The starting design is a nanobody modelled against a Clostridium protein annotated as containing a magnesium transporter MgtE intracellular domain. It sits on a largely helical surface, which all three of its CDR loops touch.

Target sequence: MAEEKKKEKLLKRNLKTSDLFSFTRIIKKMNMKKELKEIAKDVTGKTEKEKKQALLGLRADLMLLFVENIGNAEQEIYRFLGSLSDKEAQEIADQSPKDTFAMLGEIMDDESFGDFLSTALK

Starting design: EVQLVESGGGVVQPGGSLRLSCAASGFTISRDWMAWYRQAAGIERELIASIFLSGYTRYVDSVKGRFTISRDNSENTMYLQMNSLRAEDTGLYYCARKHLAAGGRDYWGQGTLVTVSS

Structure prediction before any mutation:
Amino acid sequence: MAEEKKKEKLLKRNLKTSDLFSFTRIIKKMNMKKELKEIAKDVTGKTEKEKKQALLGLRADLMLLFVENIGNAEQEIYRFLGSLSDKEAQEIADQSPKDTFAMLGEIMDDESFGDFLSTALK
Amino acid sequence: EVQLVESGGGVVQPGGSLRLSCAASGFTISRDWMAWYRQAAGIERELIASIFLSGYTRYVDSVKGRFTISRDNSENTMYLQMNSLRAEDTGLYYCARKHLAAGGRDYWGQGTLVTVSS
């Protein structure tokens, strides 16, 4: 049996209120609010159970939506991820795509993510 | 070239069942956000069911529990199983491939007519 070695988190902190402004700007600049609203309906649902279940079921779709539209907000995303990981934006730009996807996954695992989506979609 | 072709519509009695098909070409249906819409006379086209990349499904309340969206990757075909049909389900049913990129384009089939009448 292979024992899975716990991978260090790439992000150095959780989402906080000041990150909401950056997140909202990214969503606006990616110009995908209509598409995100459609996909994320159940993620912005009424109960924590509904949000959690929808996030699990739509994780790949949300990731793809962001990847398809990242070019519209590339620099904002680099700065955002850099802030969360104690890295400069250029370090994010130069890192492997695998690490960038892992960081995005850690953001989606943050317990505040559903609330961030709800607020950005308003 | 993306193409969607619906089939399976027809006339059925209330309480009956129909299975609609949406044959896709020009893309792989298993990696796209696909949806069924319907349009009743005098009403705007209404989204009724979606299937997402992950296989997550969503339905409008009026069809929940009666309709099931699915796809068959080996046939590159999406389905809508419609059970317990009501007169209010009468309409033209369209399959669609929904865009993900900002400014992108949705693709539509020609529609297949479903009539529920006694």
């Amino acid at each position: 049996m292979a024992e899975e070695k716990k991978k260090e988190k790439l992000l150095k902190r959780n989402l906080k209120t000041s990150d909401l402004f950056s997140f909202t700007r990214i969503i606006k600049k990616m110009n995908m609010k209509k598409e995100l609203k459609e996909i994320a309906k159940d993620v912005t649902g009424k109960t924590e159970k509904e949000k959690k279940q929808a996030l699990l079921g739509l994780r790949a779709d949300l990731m793809l939506l962001f990847v398809e539209n990242i070019g519209n907000a590339e620099q904002e995303i680099y700065r955002f991820l850099g802030s969360l990981s104690d890295k400069e934006a250029q370090e994010i730009a130069d890192q492997s795509p695998k690490d960038t996807f892992a960081m995005l996954g850690e953001i989606m695992d943050d317990e505040s993510f559903g609330d961030f989506l709800s607020t950005a979609l308003k | 070239e993306v193409q969607l072709v619906e089939s399976g519509g027809g006339v059925v009695q209330p309480g009956g069942s129909l299975r609609l098909s949406c044959a896709a070409s020009g893309f792989t249906i298993s990696r796209d956000w696909m949806a069924w819409y319907r349009q009743a006379a005098g009403i705007e086209r209404e989204l009724i069911a979606s299937i997402f990349l992950s296989g997550y499904t969503r339905y409008v309340d009026s069809v929940k529990g009666r309709f099931t969206i699915s796809r068959d990757n080996s046939e590159n075909t999406m389905y809508l199983q419609m059970n317990s049909l009501r007169a209010e389900d009468t309409g033209l049913y369209y399959c669609a491939r929904k865009h993900l990129a900002a400014g992108g384009r949705d693709y539509w089939g020609q529609g297949t007519l479903v009539t529920v009448s006694s």

Numbering runs sequentially along each chain and follows no antibody scheme. In CDR1, Trp33 rests on target Glu38 and Ile39. CDR2 spans target Glu38 to Asp42 and Gly57 to Leu64, while CDR3 hydrogen-bonds to target Glu35 and Asn69. All structures, and all verdicts on whether binding rises, falls or holds, are computed rather than measured.

## Variant 1

Problem: Binder Arg31 and Asp32, in CDR1, make no lasting contact with the target. Would you expect R31S/D32H to destabilise the complex?

Solution: No, it is predicted to be stabilised, and this becomes the running best. Ser31 grazes target Leu64, His32 finds no steady partner, and binder Ala102 gains contact with target Met32. These small changes do not clearly explain the gain.

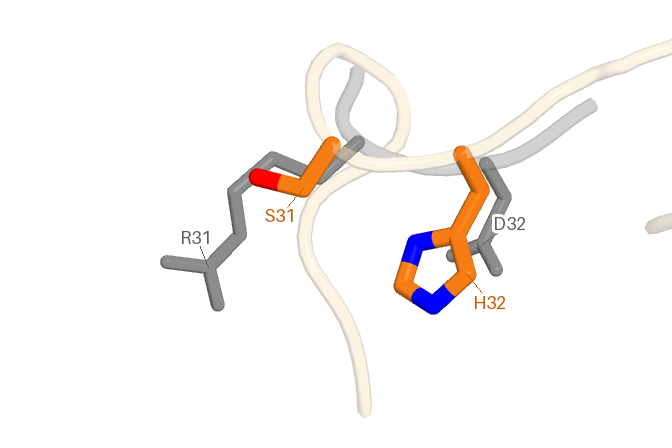
R31S/D32H, with old side chains gray and new ones orange; target residues, blue in close-ups, are too distant to appear here. Each close-up shows one of several predicted models, with close polar atoms joined by dashes; a bond that most other predictions lack is treated as absent in the text.

## Variant 2

Problem: In CDR2, Phe52 lies against target Ile39, Leu58 and Asp61. Binder Tyr56 hydrogen-bonds to target Asp42, with which binder Arg58 forms a salt bridge. How does F52W/Y56V/R58Y affect the thermodynamic favourability of binding?

Solution: Predicted favourability drops sharply, and the running best stays. No reliable pose emerges, perhaps because both polar links to target Asp42 are disturbed.

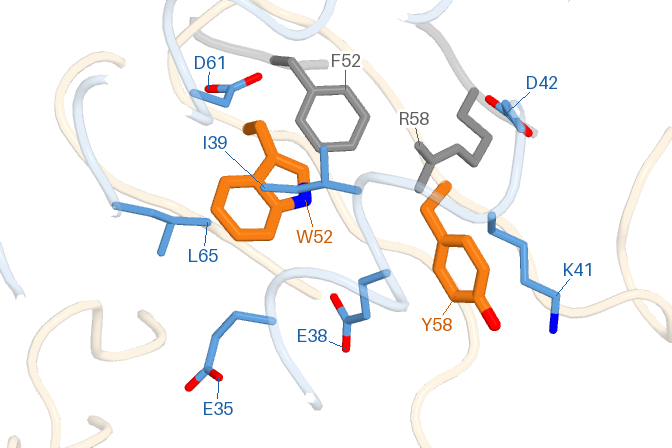
F52W/R58Y near target Ile39, Asp42 and Asp61.

## Variant 3

Problem: Binder Trp33 covers target Glu38 and Ile39, whose backbones accept hydrogen bonds from binder Arg58. Is it correct to say that W33Y/R58Y outperforms the running best?

Solution: No, it is predicted to underperform badly and is dropped. The model cannot place it with confidence. A smaller ring at 33 and the loss of arginine may loosen the same patch from two sides.

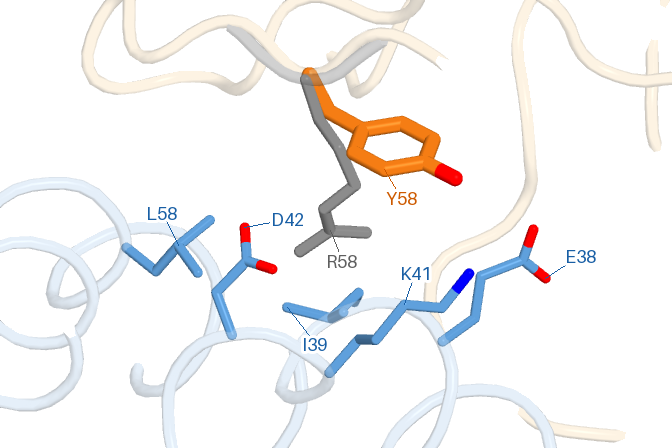
R58Y, laid onto the earlier pose, near target Glu38, Ile39 and Asp42.

## Variant 4

Problem: In CDR2, Leu53 touches target Asp61, while Tyr56 bonds to target Asp42 and covers target Ala54, Gly57 and Leu58. Does L53A/Y56H strengthen binding?

Solution: No, predicted binding is much weaker, and neither substitution is kept. The pose is uncertain. Both side chains shrink, and histidine may be unable to match tyrosine's reach.

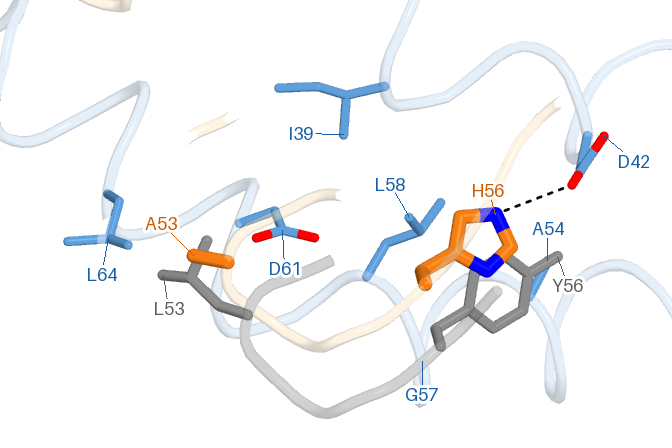
L53A/Y56H near target Asp42, Leu58 and Asp61.

## Variant 5

Problem: Binder Leu53 touches target Asp61. Binder Arg58 pairs with target Asp42 but lies near the target's positive Lys41. In CDR3, Leu100 meets target Leu64 and Leu65. Would you expect L53I/R58N/L100V to destabilise the complex?

Solution: No, it is predicted to be far more stable, and all three carry forward. Ile53 and Val100 retain backbone hydrogen bonds to target Asp61 and Asn69, respectively. Asn58 gives up the salt bridge, keeps a bond to the target's Glu38 backbone and settles against Lys41. Binder Trp33 gains target Glu35, and framework Leu47 reaches target Glu38. Relief of charge repulsion may contribute, although no substitution is isolated.

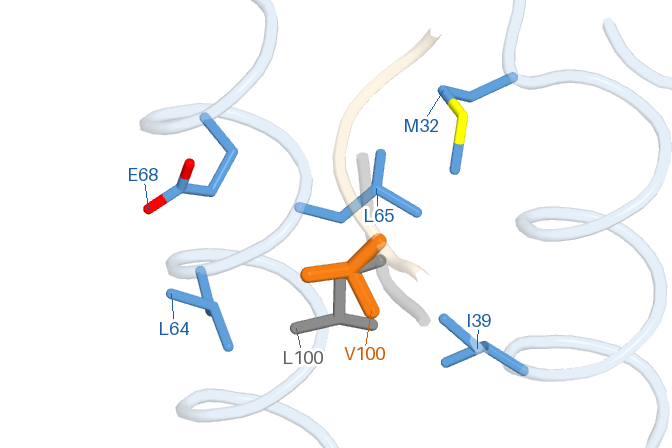
L100V near target Leu64, Leu65 and Glu68.

## Variant 6

Problem: Binder Phe52 contacts target Ile39, Leu58 and Asp61, and the backbone of binder Ile53 bonds to that aspartate. What does F52I/I53V do to the favourability of binding?

Solution: It falls steeply in the prediction, so the pair is discarded. No convincing complex forms. Both replacements are hydrophobic, suggesting that size and shape also matter here.

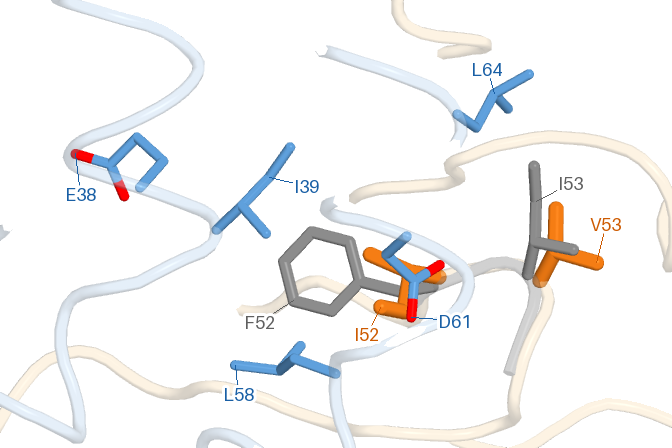
F52I/I53V, laid onto the earlier pose, near target Ile39, Leu58 and Asp61.

## Variant 7

Problem: Binder Phe52 faces target Ile39 and Leu58, and binder Asn58 meets target Glu38 and Lys41. Is it fair to say that F52Y/N58Q outperforms the running best?

Solution: No, its predicted binding is far poorer, and it is set aside. Tyr52 adds a hydrogen bond to the target's Glu38 backbone, and Gln58 bonds to the backbones of target Glu38, Ile39 and Asp42. Binder Leu47 loses its contact. The added bonds may not repay the cost of stripping water from polar groups.

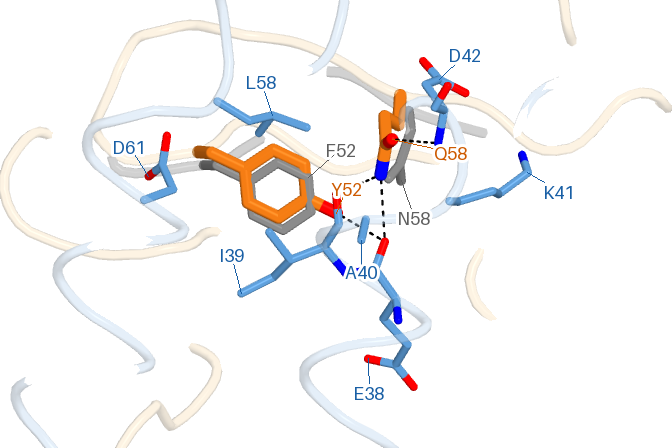
F52Y/N58Q near target Glu38, Ile39 and Asp42.

## Variant 8

Problem: Binder Ile53 and Ser54 hydrogen-bond to target Asp61, and binder Tyr56 to target Asp42. Does I53F/S54E/Y56W strengthen binding?

Solution: No, computed binding weakens greatly, and the running best stands. There is no trustworthy pose, but glutamate could repel target Asp61, and the bulkier side chains could crowd CDR2.

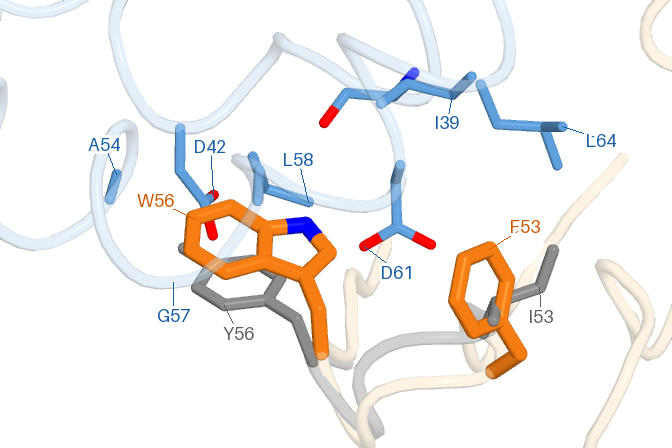
I53F/Y56W, laid onto the earlier pose, near target Asp42, Gly57 and Asp61.

## Variant 9

Problem: Binder Phe52 covers target Ile39 and Leu58, while binder Asn58 leans on target Lys41. Would you expect F52H/N58K to destabilise the complex?

Solution: Yes, severe destabilisation is predicted, and neither is retained. The binder's placement is unresolved. Histidine may be too polar for the hydrophobic patch, and lysine would return positive charge beside target Lys41.

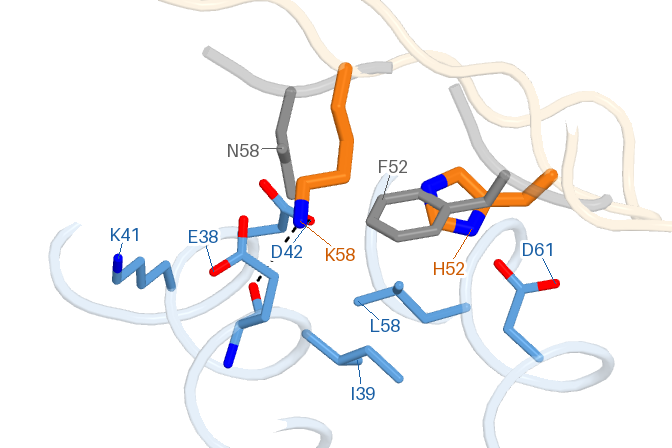
F52H/N58K near target Ile39, Lys41 and Leu58.

## Variant 10

Problem: Binder Asn58 touches target Glu38 and Lys41. In CDR3, His99 rests on target Met32 and bonds to target Glu35, while Val100 touches target Leu64. How does N58R/H99S/V100L affect the favourability of binding?

Solution: It is predicted to fall a long way, leaving the running best unchanged. Arg58 forms salt bridges with target Glu38 and Asp42, and Leu100 extends to target Leu65 and Glu68. However, Ser99 only brushes target Glu35, and binder Trp33, Leu47 and Tyr56 lose some packing. These losses plausibly outweigh the gains.

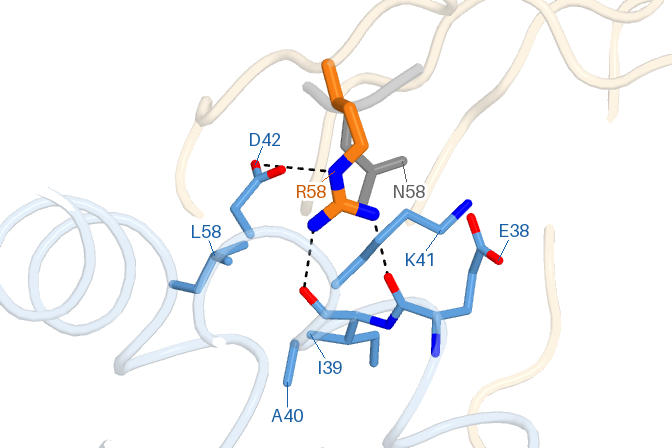
N58R near target Glu38, Lys41 and Asp42.

## Variant 11

Problem: Binder Phe52 touches target Ile39, Leu58 and Asp61, and binder Val100 touches target Leu64. Is it correct to say that F52L/V100L outperforms the running best?

Solution: No, it is predicted to underperform and is not kept. Leu52 misses target Leu58, Leu100 shifts to target Leu65 and Glu68, and binder Ser54 loses its bond to target Gly57. A new salt bridge from binder Lys98 to target Glu38 apparently cannot compensate.

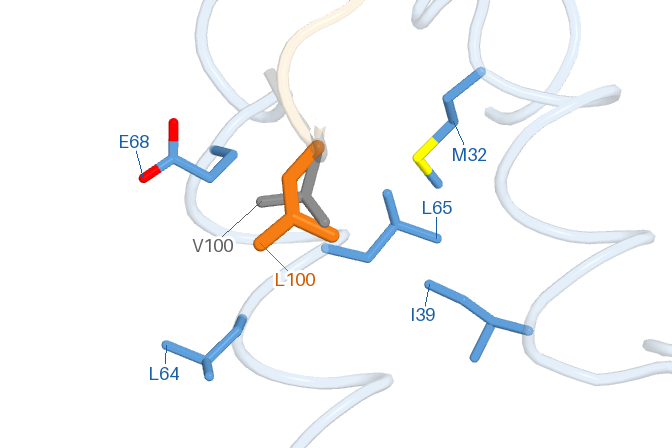
V100L near target Leu64, Leu65 and Glu68.

## Variant 12

Problem: In CDR2, Phe52 covers target Ile39 and Leu58, Ile53 bonds to target Asp61, and Asn58 adjoins target Lys41. Does F52L/I53L/N58R strengthen binding?

Solution: No, binding is expected to be much weaker, and the variant is dropped. No dependable pose is found. Binder Leu53 and Arg58 both fit in the starting design, so suspicion falls on losing the ring in this combination.

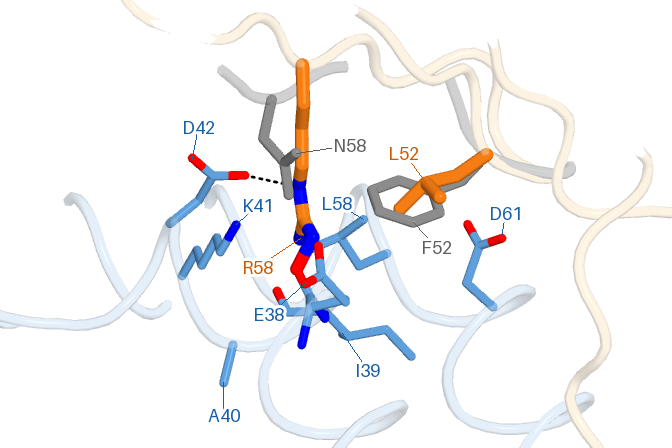
F52L/N58R near target Ile39, Lys41 and Leu58.

## Variant 13

Problem: In CDR2, Ser54 hydrogen-bonds to target Gly57 and Asp61. In CDR3, Ala101 skims target Met32, Glu68 and Asn69. Would you expect S54R/A101S to destabilise the complex?

Solution: No, the modelled complex is stabilised, making this the running best. Arg54 trades serine's bonds for one to the target's Leu56 backbone and lies against target Ala60. Ser101 hydrogen-bonds to target Glu68. Binder Ile53 gains packing with target Ala60 and Asp61, and binder Val100 with target Leu65. Arginine's reach, the new hydroxyl or both could be responsible.

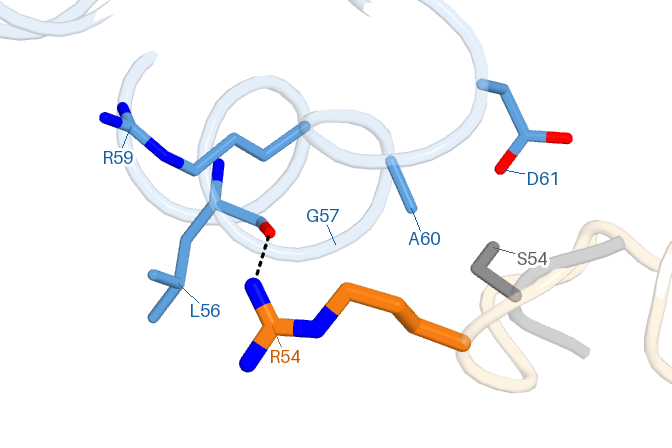
S54R near target Leu56, Ala60 and Asp61.

## Variant 14

Problem: Binder Trp33 spans target Glu35, Glu38 and Ile39. The backbones of binder Tyr59 and Ala102 bond to target Lys41 and Asn69, respectively. How does W33L/Y59L/A102L affect the favourability of binding?

Solution: Computed favourability plunges, and none is carried forward. The pose is undetermined. Leucine may be too small to replace tryptophan yet too large to replace alanine.

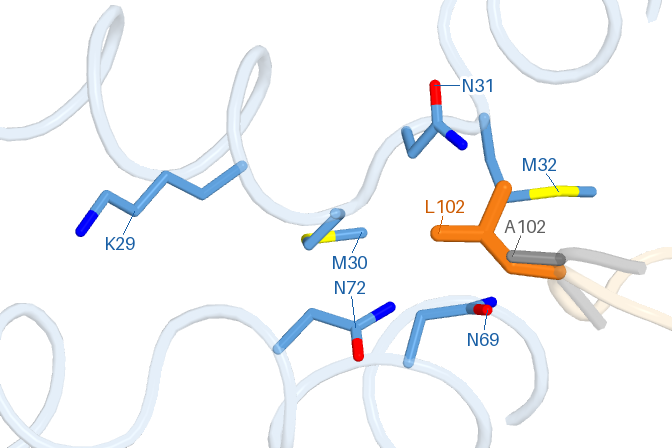
A102L, laid onto the earlier pose, near target Asn31, Met32 and Asn69.

## Variant 15

Problem: In CDR3, His99 engages target Met32 and Glu35, and Val100 sits against target Leu64 and Leu65. Is it fair to say that H99L/V100F outperforms the running best?

Solution: No, it falls far behind in predicted binding and is discarded. No clear binding mode appears. Leucine cannot supply histidine's hydrogen bond, and phenylalanine may overfill valine's place.

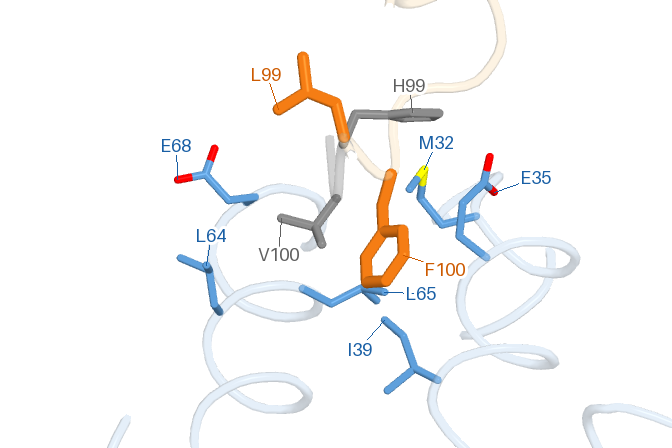
H99L/V100F, laid onto the earlier pose, near target Glu35, Leu64 and Leu65.

## Variant 16

Problem: Binder Tyr59 bonds through its backbone to target Lys41, and binder His99 through its ring to target Glu35. Does Y59F/H99Q strengthen binding?

Solution: No, predicted binding is far weaker, and the running best holds. The model settles on no firm arrangement. Phenylalanine could keep a backbone bond, so losing histidine seems the likelier cause, though it is not tested alone.

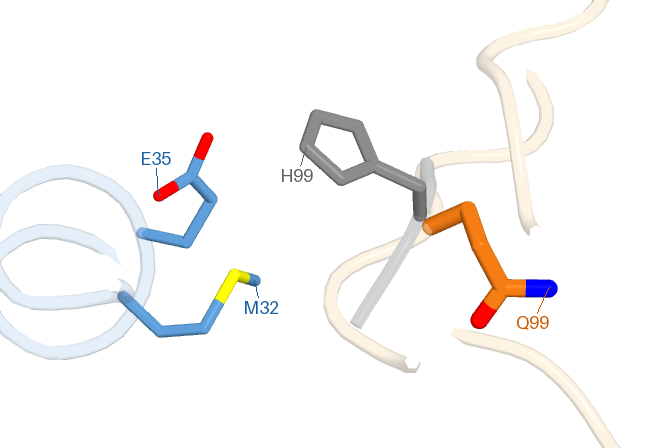
H99Q, laid onto the earlier pose, near target Met32 and Glu35.

## Variant 17

Problem: In CDR2, Tyr56 bonds to target Asp42, Thr57 lightly touches that residue, and Asn58 bonds to target Glu38. Would you expect Y56T/T57N/N58F to destabilise the complex?

Solution: Yes, a large loss of stability is predicted, and all three are dropped. No credible pose remains. Threonine probably falls short of tyrosine's contacts, and phenylalanine lacks asparagine's hydrogen-bonding amide.

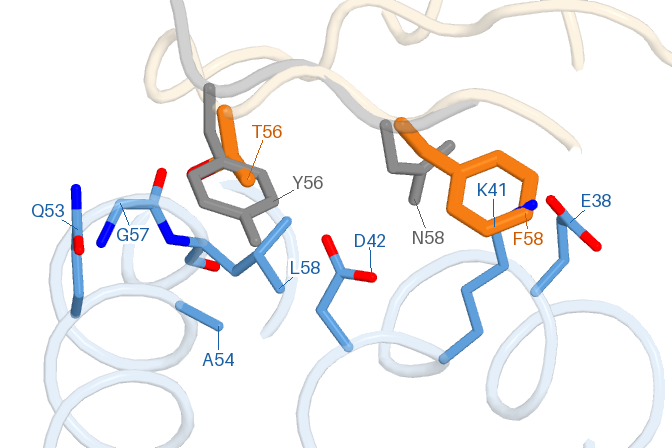
Y56T/N58F, laid onto the earlier pose, near target Glu38, Lys41 and Asp42.

## Variant 18

Problem: Binder Phe52 contacts target Ile39, Leu58 and Asp61, while binder Ile53 rests on target Ala60 and Asp61. What does F52L/I53L do to the favourability of binding?

Solution: It is predicted to drop greatly, so neither is adopted. The binder cannot be placed reliably. Removing the ring while reshaping its neighbour may spoil the fit of CDR2.

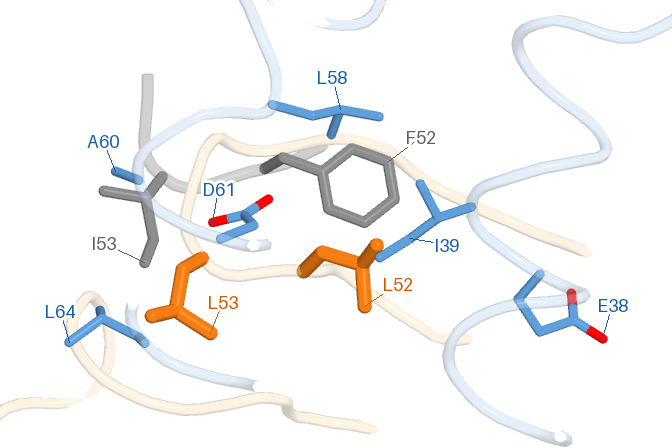
F52L/I53L near target Ile39, Leu58 and Ala60.

## Variant 19

Problem: Binder Phe52 and Ile53 together cover target Ile39, Leu58, Ala60 and Asp61, and the backbone of binder Tyr59 bonds to target Lys41. Is it correct to say that F52I/I53H/Y59W outperforms the running best?

Solution: No, it is predicted to bind far less well and is set aside. Its pose is too uncertain to interpret, though poorer hydrophobic packing at 52 and 53 is plausible.

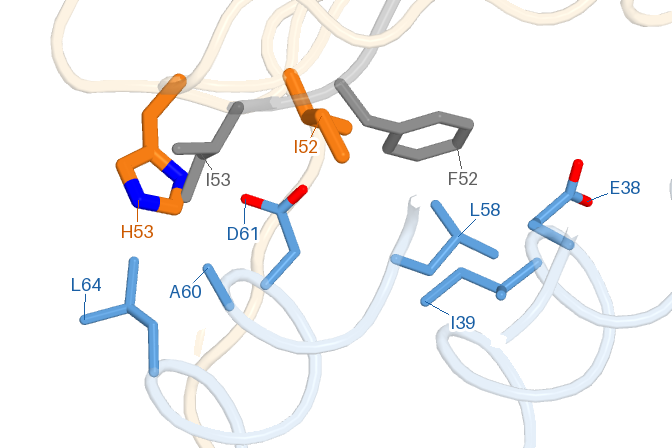
F52I/I53H near target Ile39, Leu58 and Asp61.

## What the predictions favour

The best design overall is variant 13, which carries R31S/D32H/L53I/S54R/R58N/L100V/A101S and is predicted to bind far better than the start, with a confidently modelled interface.

Final design: EVQLVESGGGVVQPGGSLRLSCAASGFTISSHWMAWYRQAAGIERELIASIFIRGYTNYVDSVKGRFTISRDNSENTMYLQMNSLRAEDTGLYYCARKHVSAGGRDYWGQGTLVTVSS

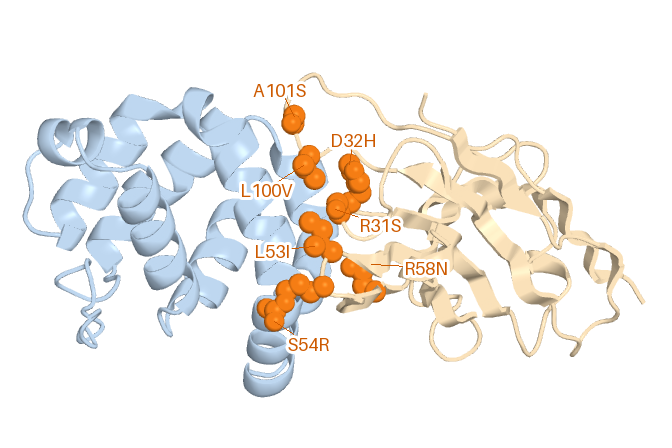
The final complex, with the target pale blue, the binder pale orange and side chains that differ from the start as orange spheres.

Because substitutions come in groups, preferences at single positions are inferences. The predictions favour an aromatic core on the binder: Trp33 over target Glu35, Glu38 and Ile39, Phe52 against target Ile39 and Leu58, and Tyr56 reaching target Asp42. Binder His99 adds a ring that hydrogen-bonds to target Glu35. Every variant replacing one of these fares worse.

Around that core, they favour compact, branched side chains, with Ile53 by target Ala60 and Asp61 and Val100 by target Leu64 and Leu65. They also favour a short, neutral Asn58 beside target Lys41, a long Arg54 reaching the target's Leu56 backbone, a Ser101 hydroxyl for target Glu68, and a small Ala102 by target Met32 and Asn69.

They argue against positive charge or bulk at binder position 58, larger side chains at 100, and even conservative swaps in the core. Extra hydrogen bonds or salt bridges do not by themselves promise better predicted binding, especially when existing packing is lost.